# A nanobody against a Bacteroidaceae DUF6078 protein

The target is a DUF6078 family protein from Bacteroidaceae, possibly one domain of it. The site combines its N-terminal strand, a strand near its C-terminus, and neighboring loops and helices.

Target sequence: MMTVSFDYSQVPTFFVHCFNSDCPLADSCLRRLAANQVTARQKVIQTINPAVWPAQETQAQCPHFLPMKPIRLAWGMRNALNLMPHQQAQGIIRALNRMYSRPTLHRIMVCQREIPPREQVQIEALFRRYEWTGEHPFDRIEWQYDFHG

Starting nanobody: QVQLQESGGGLVQAGGSLRLSCAASGNTSNIINVGWYRQAPGKERELVASIYPFGLLVYADSVKGRFTISRDNAKNTVYLQMNSLKPEDTAVYYCAALDEENFGSVIPTEEQYKYWGQGTQVTVSS

In silico complex, binder last:
């Protein structure tokens, strides 16, 4: 048998847990896995109201389900831009200024604002248009859990 | 292409400790889980432990409390610290890596792991 261990310190205070022990999705649901790690240190716990747990015949279609699959976040693009010919890098920067406000692009470039998956697809396509051949143009990739559902 | 290289195996007396290392090279940007498997002679290969980002860990109950899996992202290396070793821990230990495209359940199945190392022998004498 296998045991799943989950670091509760990462769970935000707004996060809604689920204590349904009979749920067939329990091993893949972030709400249920977080609930397994609650201790006496948590004085107040937000939870899915038991009155709205899905009926037994529809448990596999739970509307409260939050998957454990992490999402890929990216940070920065300076390394890739520094490796490109100046004219191509300027073309990319010009296109990025059309996609983002100047303050937002600054925060992206200094790794203070994450680049979510949808934006990564757009940026990767932009770099390919200017003949970037690397695997991705980002300075850093991190896999994180999405607590906001 | 991801390449995995195990190290740290050897012979140890019961009650002793070993630390296994799994160094990953190549394009690791989409690897979201690294697991340790073991296979004793005449037995099927079994999951011992695996690690997801941000500290989600999976352990076989037979090793929980004795083994600790950890990751050093700067070195692209996953470790298995094995304490209180028993003769039944004797096996070839393999590391394996799971690409996000193969993610299924939180407790991985062997088929989800795309990349495998060559294995390292651990022998625990009585």
């Amino acid at each position: 048998m296998m045991t799943v261990s989950f670091d509760y310190s990462q769970v935000p205070t707004f996060f809604v847990h689920c204590f349904n022990s009979d749920c067939p999705l329990a091993d893949s649901c972030l709400r249920r896995l977080a609930a397994n790690q609650v201790t006496a240190r948590q004085k107040v716990i937000q939870t899915i109201n038991p009155a709205v747990w899905p009926a037994q015949e529809t448990q596999a279609q739970c509307p409260h389900f939050l998957p454990m699959k992490p999402i890929r976040l990216a940070w920065g693009m300076r390394n890739a831009l520094n490796l490109m010919p100046h004219q191509q890098a300027q073309g990319i920067i010009r296109a990025l200024n059309r996609m983002y406000s100047r303050p937002t692009l600054h925060r992206i470039m200094v790794c203070q604002r994450e680049i979510p998956p949808r934006e990564q697809v757009q940026i990767e396509a932009l770099f390919r248009r200017y003949e970037w051949t690397g695997e991705h143009p980002f300075d850093r990739i991190e896999w994180q859990y999405d607590f906001h559902g | 292409q991801v390449q995995l290289q195990e190290s740290g195996g050897g012979l140890v007396q019961a009650g002793g400790s070993l630390r296994l290392s799994c160094a990953a090279s190549g394009n690791t940007s989409n690897i979201i889980n690294v697991g340790w498997y073991r296979q004793a002679p005449g037995k099927e290969r079994e999951l011992v432990a695996s690690i997801y980002p941000f500290g989600l860990l999976v352990y076989a109950d037979s090793v929980k409390g004795r083994f600790t899996i950890s990751r050093d992202n700067a070195k692209n290396t996953v470790y298995l610290q094995m304490n209180s070793l028993k003769p039944e821990d004797t096996a070839v230990y393999y590391c394996a890596a799971l690409d996000e495209e193969n993610f299924g359940s939180v407790i991985p199945t062997e088929e989800q792991y795309k990349y495998w190392g060559q294995g390292t022998q651990v022998t625990v004498s009585s």

Numbering is sequential along each chain, not by an antibody scheme. All structures and effects on binding are computed, not measured.

Initially, the binder's CDR2 pairs backbone to backbone with target Thr3 and Ser5, while CDR1, CDR2 and CDR3 converge on target Trp143.

## Around target Trp143

The first candidate, E100M in CDR3, leaves predicted binding essentially unchanged and is not kept. Methionine still touches target Trp143 and replaces the salt bridge to target Lys69 with packing, suggesting that the charge pair is dispensable.

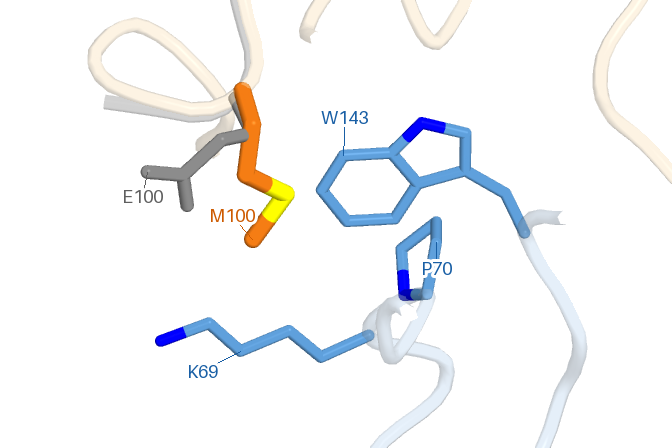
E100M beside target Lys69, Pro70 and Trp143, with the old side chain gray, the new one orange and the target blue. The close-ups each come from a single predicted structure, whose polar contacts are dashed; the text counts only contacts that most of the models share.

With I32F in CDR1, predicted affinity is lower. The ring adds target Pro70 to the existing Trp143 contact, but binder Ser29 loses its backbone hydrogen bond to Trp143 and binder Leu56 leaves target Tyr145. The extra bulk may displace its neighbors in this setting.

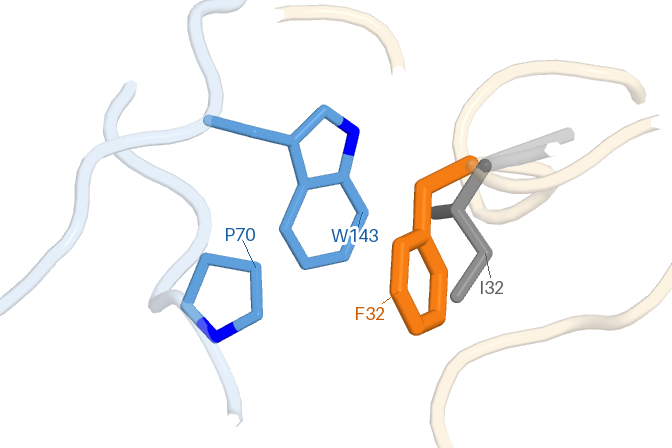
I32F beside target Pro70 and Trp143.

N27S+S29M+I32T+L57M greatly reduces predicted binding. The original CDR1 residues touch target Glu135 and Trp143, and Leu57 in CDR2 pairs with target Ser5. The candidate cannot be placed reliably, so its contacts offer no explanation.

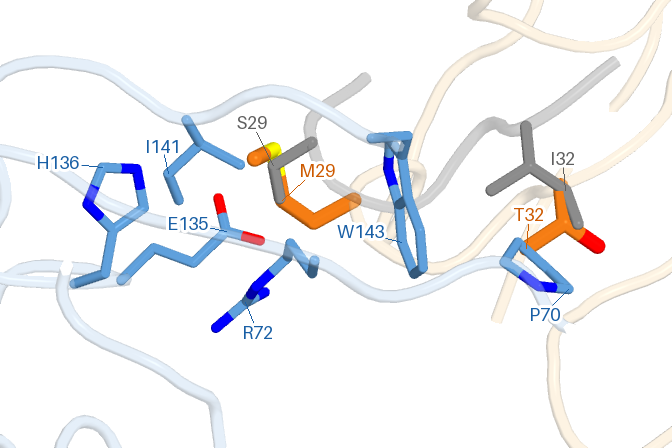
S29M and I32T near target Arg72, Glu135 and Trp143.

## The N-terminal strand and the Tyr145 patch

Predicted affinity is higher for V58I+Y59R+E100A, which becomes the best design so far. In CDR2, Ile58 still packs against target Met2 and Arg59 keeps the backbone pairing with target Thr3. Ala100 gives up the salt bridge but stays on target Trp143. Binder Pro53 gains a backbone hydrogen bond to target Tyr145, and binder Phe103 reaches target Pro70. The loops may settle more favorably, though no single change can be credited.

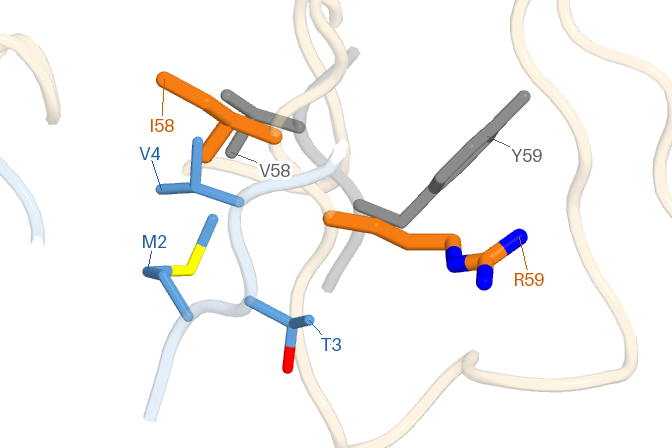
V58I and Y59R along target Met2, Thr3 and Val4.

F54Y+I58L+F103W reduces predicted binding. Tyr54 in CDR2 adds hydrogen bonds to target Glu142 and Gln144, but Leu58 moves from target Met2 to Val4, and Trp103 in CDR3 loses target Pro70. Binder Ala60 and Ile107 also lose contacts with the N-terminal strand. The new polar bonds apparently do not repay the lost packing.

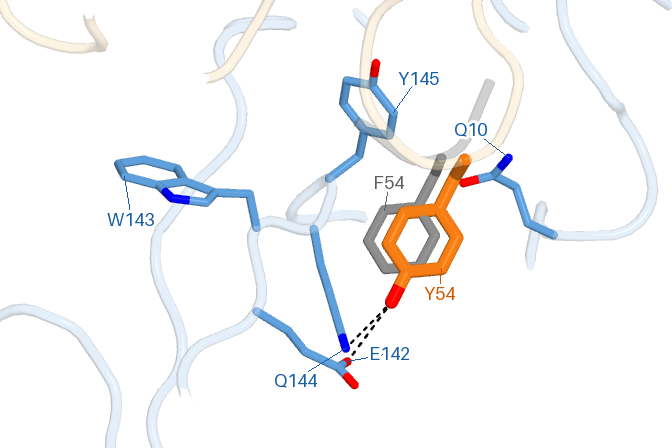
F54Y among target Gln10, Glu142, Gln144 and Tyr145.

For I32F+F54G+L56M+L57V, predicted binding is improved, and this is now the best design so far. Gly54 sheds the ring that lay on target Gln144 and Tyr145, and its backbone bonds to target Gln10. Phe32 now covers those two residues along with target Met68, Pro70 and Trp143. Met56 keeps leucine's hydrophobic partners, Val57 keeps the strand pairing, and binder Asn30 gains a hydrogen bond to Trp143. Since I32F alone was unfavorable, a plausible reading is that rings at binder positions 32 and 54 compete for space.

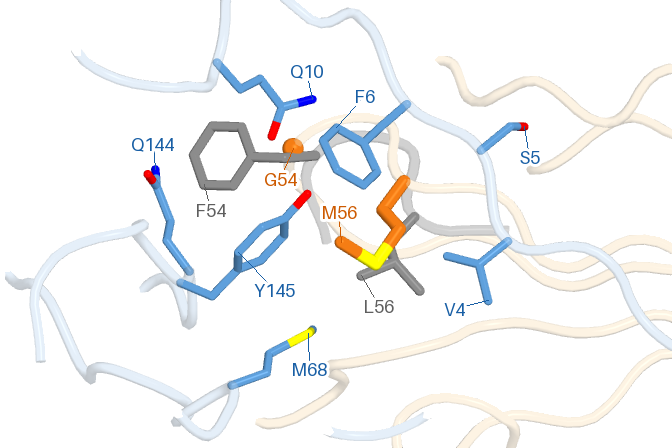
L56M and F54G near target Val4, Phe6, Gln10, Met68 and Tyr145.

Predicted binding is about the same with R59Q, so Arg59 stays. Both residues bond to target Thr3 through the backbone, which probably makes the charge unimportant.

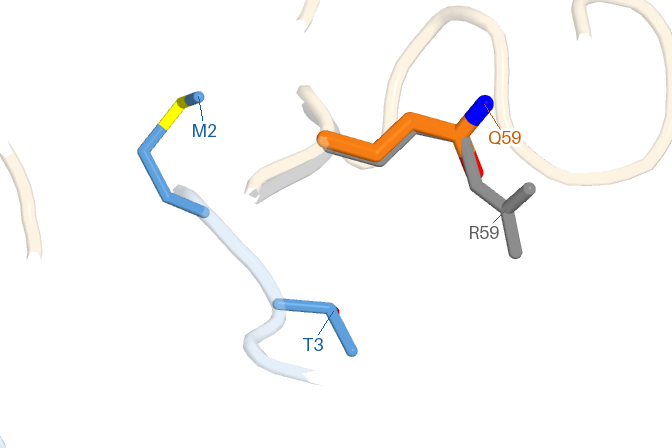
R59Q beside target Met2 and Thr3.

G54L+M56E+R59Y+A100V gives much lower predicted affinity. The binder adopts a different pose, with Leu54 on target Phe6 and Tyr145, Val100 reaching target Met2, and Tyr59 unpaired from the strand. Where Met56 touched target Val4, Phe6, Met68 and Tyr145, glutamate retains only Met68. A charge in this hydrophobic patch is a likely liability, although it is not tested alone.

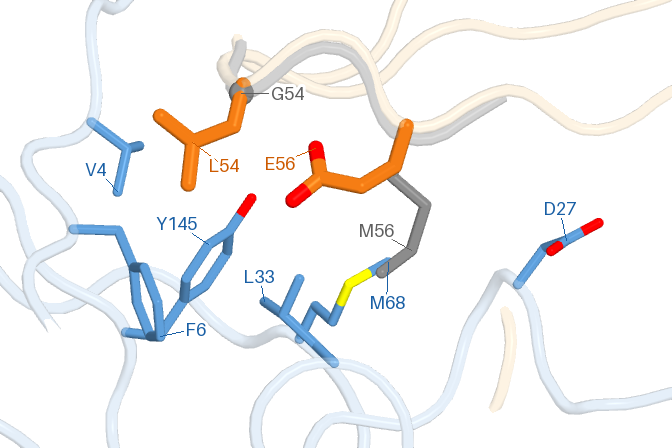
M56E and G54L near target Val4, Phe6, Met68 and Tyr145, with the earlier binder superimposed on the candidate's pose.

M56F on its own sharply reduces predicted binding. The ring trades target Val4 for Gln10, while binder Phe32 loses target Met68 and Gln144 and binder Asn30 loses its hydrogen bond. Hydrophobicity alone seems insufficient: a flexible chain probably fits where a rigid ring shifts the neighboring loop.

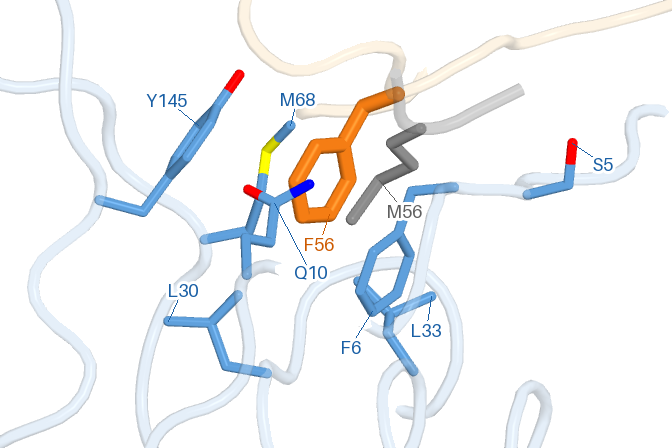
M56F among target Phe6, Gln10, Met68 and Tyr145.

## The surface from Met68 to the C-terminal strand

Predicted affinity is far lower for F32Q+Y52E+P53G+F103Y, and no dependable pose emerges. Binder Phe32, Tyr52 and Phe103 all previously lay against target Met68. Making them more polar may weaken that packing, while glycine at 53 could loosen CDR2.

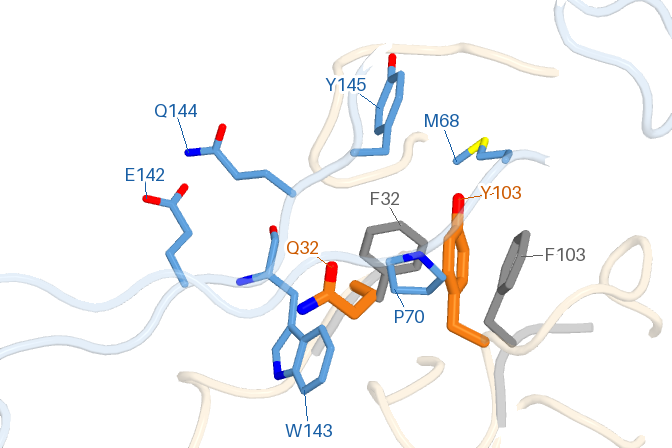
F32Q and F103Y near target Met68, Pro70 and Trp143, with the candidate superimposed on the earlier pose.

With F32V+V57T+E101D, predicted binding is again greatly reduced. Valine reaches only target Pro70 and Trp143, giving up Met68, Gln144 and Tyr145. Thr57 adds a hydrogen bond to target Ser5, and CDR3 position 101 has no stable contact before or after. The missing ring is the likeliest cause.

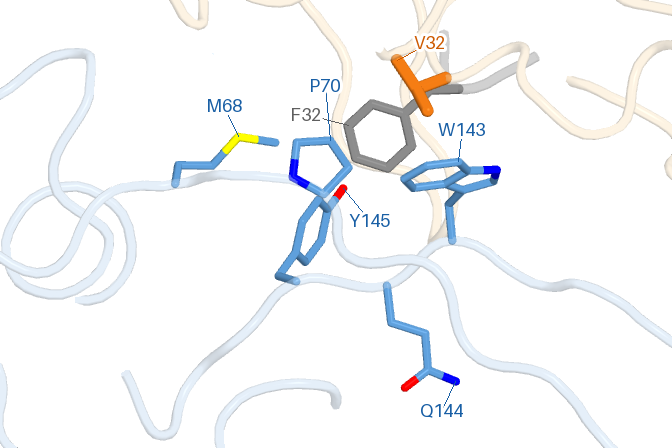
F32V facing target Met68, Pro70, Trp143, Gln144 and Tyr145.

P53W in CDR2 improves predicted binding and is carried forward. Proline only grazed target Trp143, whereas tryptophan packs against target Glu142. Binder framework residue Arg71 forms a salt bridge with that glutamate, Gly54 gains a backbone hydrogen bond to target Tyr145, and Ala100 reaches target Pro70. This change stands alone, so the gain belongs to it, perhaps through both added surface and a reseated loop.

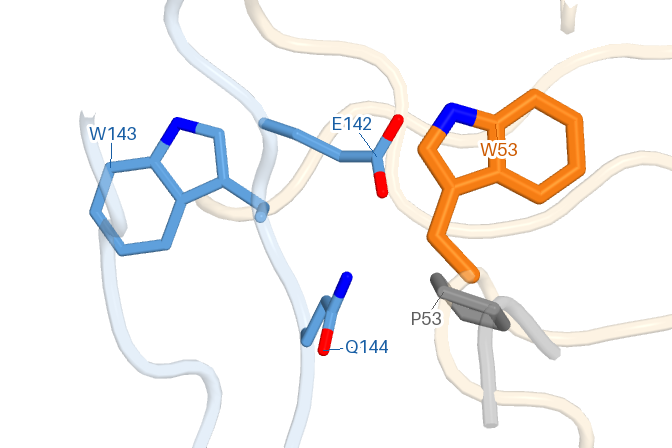
P53W beside target Glu142, Trp143 and Gln144.

F32V+W53V+M56P lowers predicted affinity substantially. Val32 again covers less of the target, and Val53 leaves target Glu142 for Trp143 and a backbone bond to Tyr145. Pro56 loses target Val4 and methionine's backbone hydrogen bond to Tyr145, consistent with proline lacking an amide hydrogen. Any of these losses could contribute.

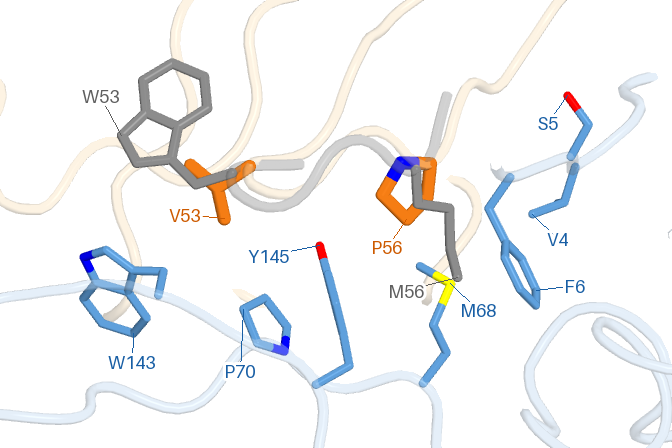
M56P and W53V near target Val4, Phe6, Trp143 and Tyr145.

Predicted binding is much reduced for F32V+R59Y+I107K, whose placement is too uncertain to give contacts. Besides removing the Phe32 ring and altering a strand-pairing residue, it puts a charge in CDR3 where Ile107 packed against target Met2, Val4 and Asp27. The largely hydrophobic strand surface may suit lysine poorly.

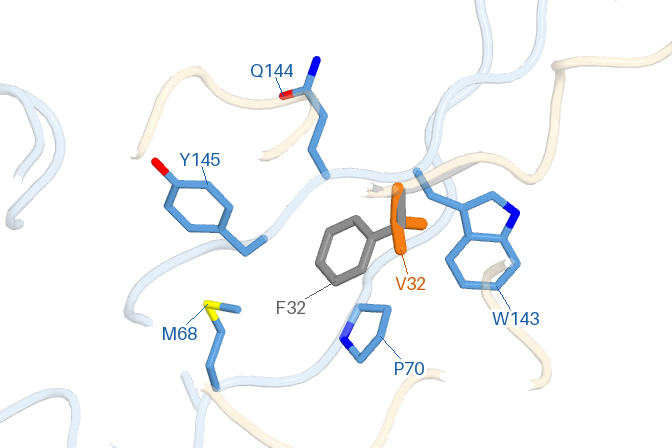
F32V near target Met68, Pro70 and Trp143, with the candidate superimposed on the earlier pose.

F32I+G54F+R59Y, which restores three starting residues, has far lower predicted affinity. Ile32 retains only target Pro70 and Trp143, Phe54 takes over the patch that Phe32 covered, and Tyr59 keeps the strand pairing. Position 54 loses its backbone bond to target Tyr145, and binder Trp53 leaves target Glu142. The ring appears better placed when it comes from CDR1.

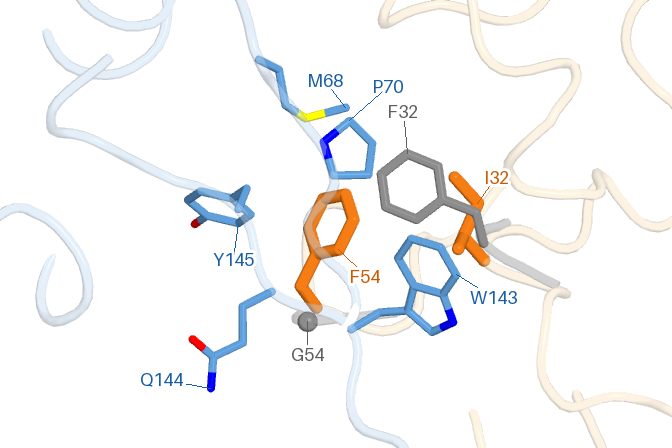
G54F and F32I facing target Met68, Pro70, Trp143, Gln144 and Tyr145.

## What this target wants

The best design overall carries I32F+P53W+F54G+L56M+L57V+V58I+Y59R+E100A. Its predicted affinity is far higher than that of the starting nanobody, and its interface is modelled with confidence.

Final sequence: QVQLQESGGGLVQAGGSLRLSCAASGNTSNIFNVGWYRQAPGKERELVASIYWGGMVIRADSVKGRFTISRDNAKNTVYLQMNSLKPEDTAVYYCAALDAENFGSVIPTEEQYKYWGQGTQVTVSS

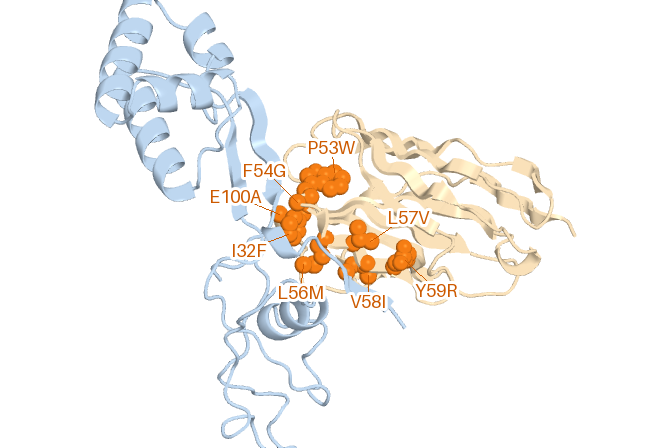
The final complex, with the target pale blue, the binder pale orange and side chains that differ from the start as orange spheres.

The predictions favor a binder that pairs with the target's N-terminal strand and covers the adjoining hydrophobic surface. Binder positions 57 and 59 pair through their backbones, and 59 accepts arginine or glutamine. Binder Ile58, Val106 and Ile107 supply aliphatic packing around target Met2 and Val4.

Across target Met68, Pro70 and Trp143 to Tyr145, the favored arrangement is phenylalanine at binder position 32 together with glycine at 54. Position 56 suits a flexible hydrophobic chain such as methionine, and tryptophan at 53 extends the interface to target Glu142. Alanine suffices at 100, without a salt bridge.

The predictions argue against a phenylalanine at 56 and against rings at both 32 and 54. Less directly, since these changes come in combinations, they disfavor shrinking Phe32 once Gly54 is present, proline at 56, and charges at 52, 56 or 107. Extra hydrogen bonds do not appear to compensate for lost packing.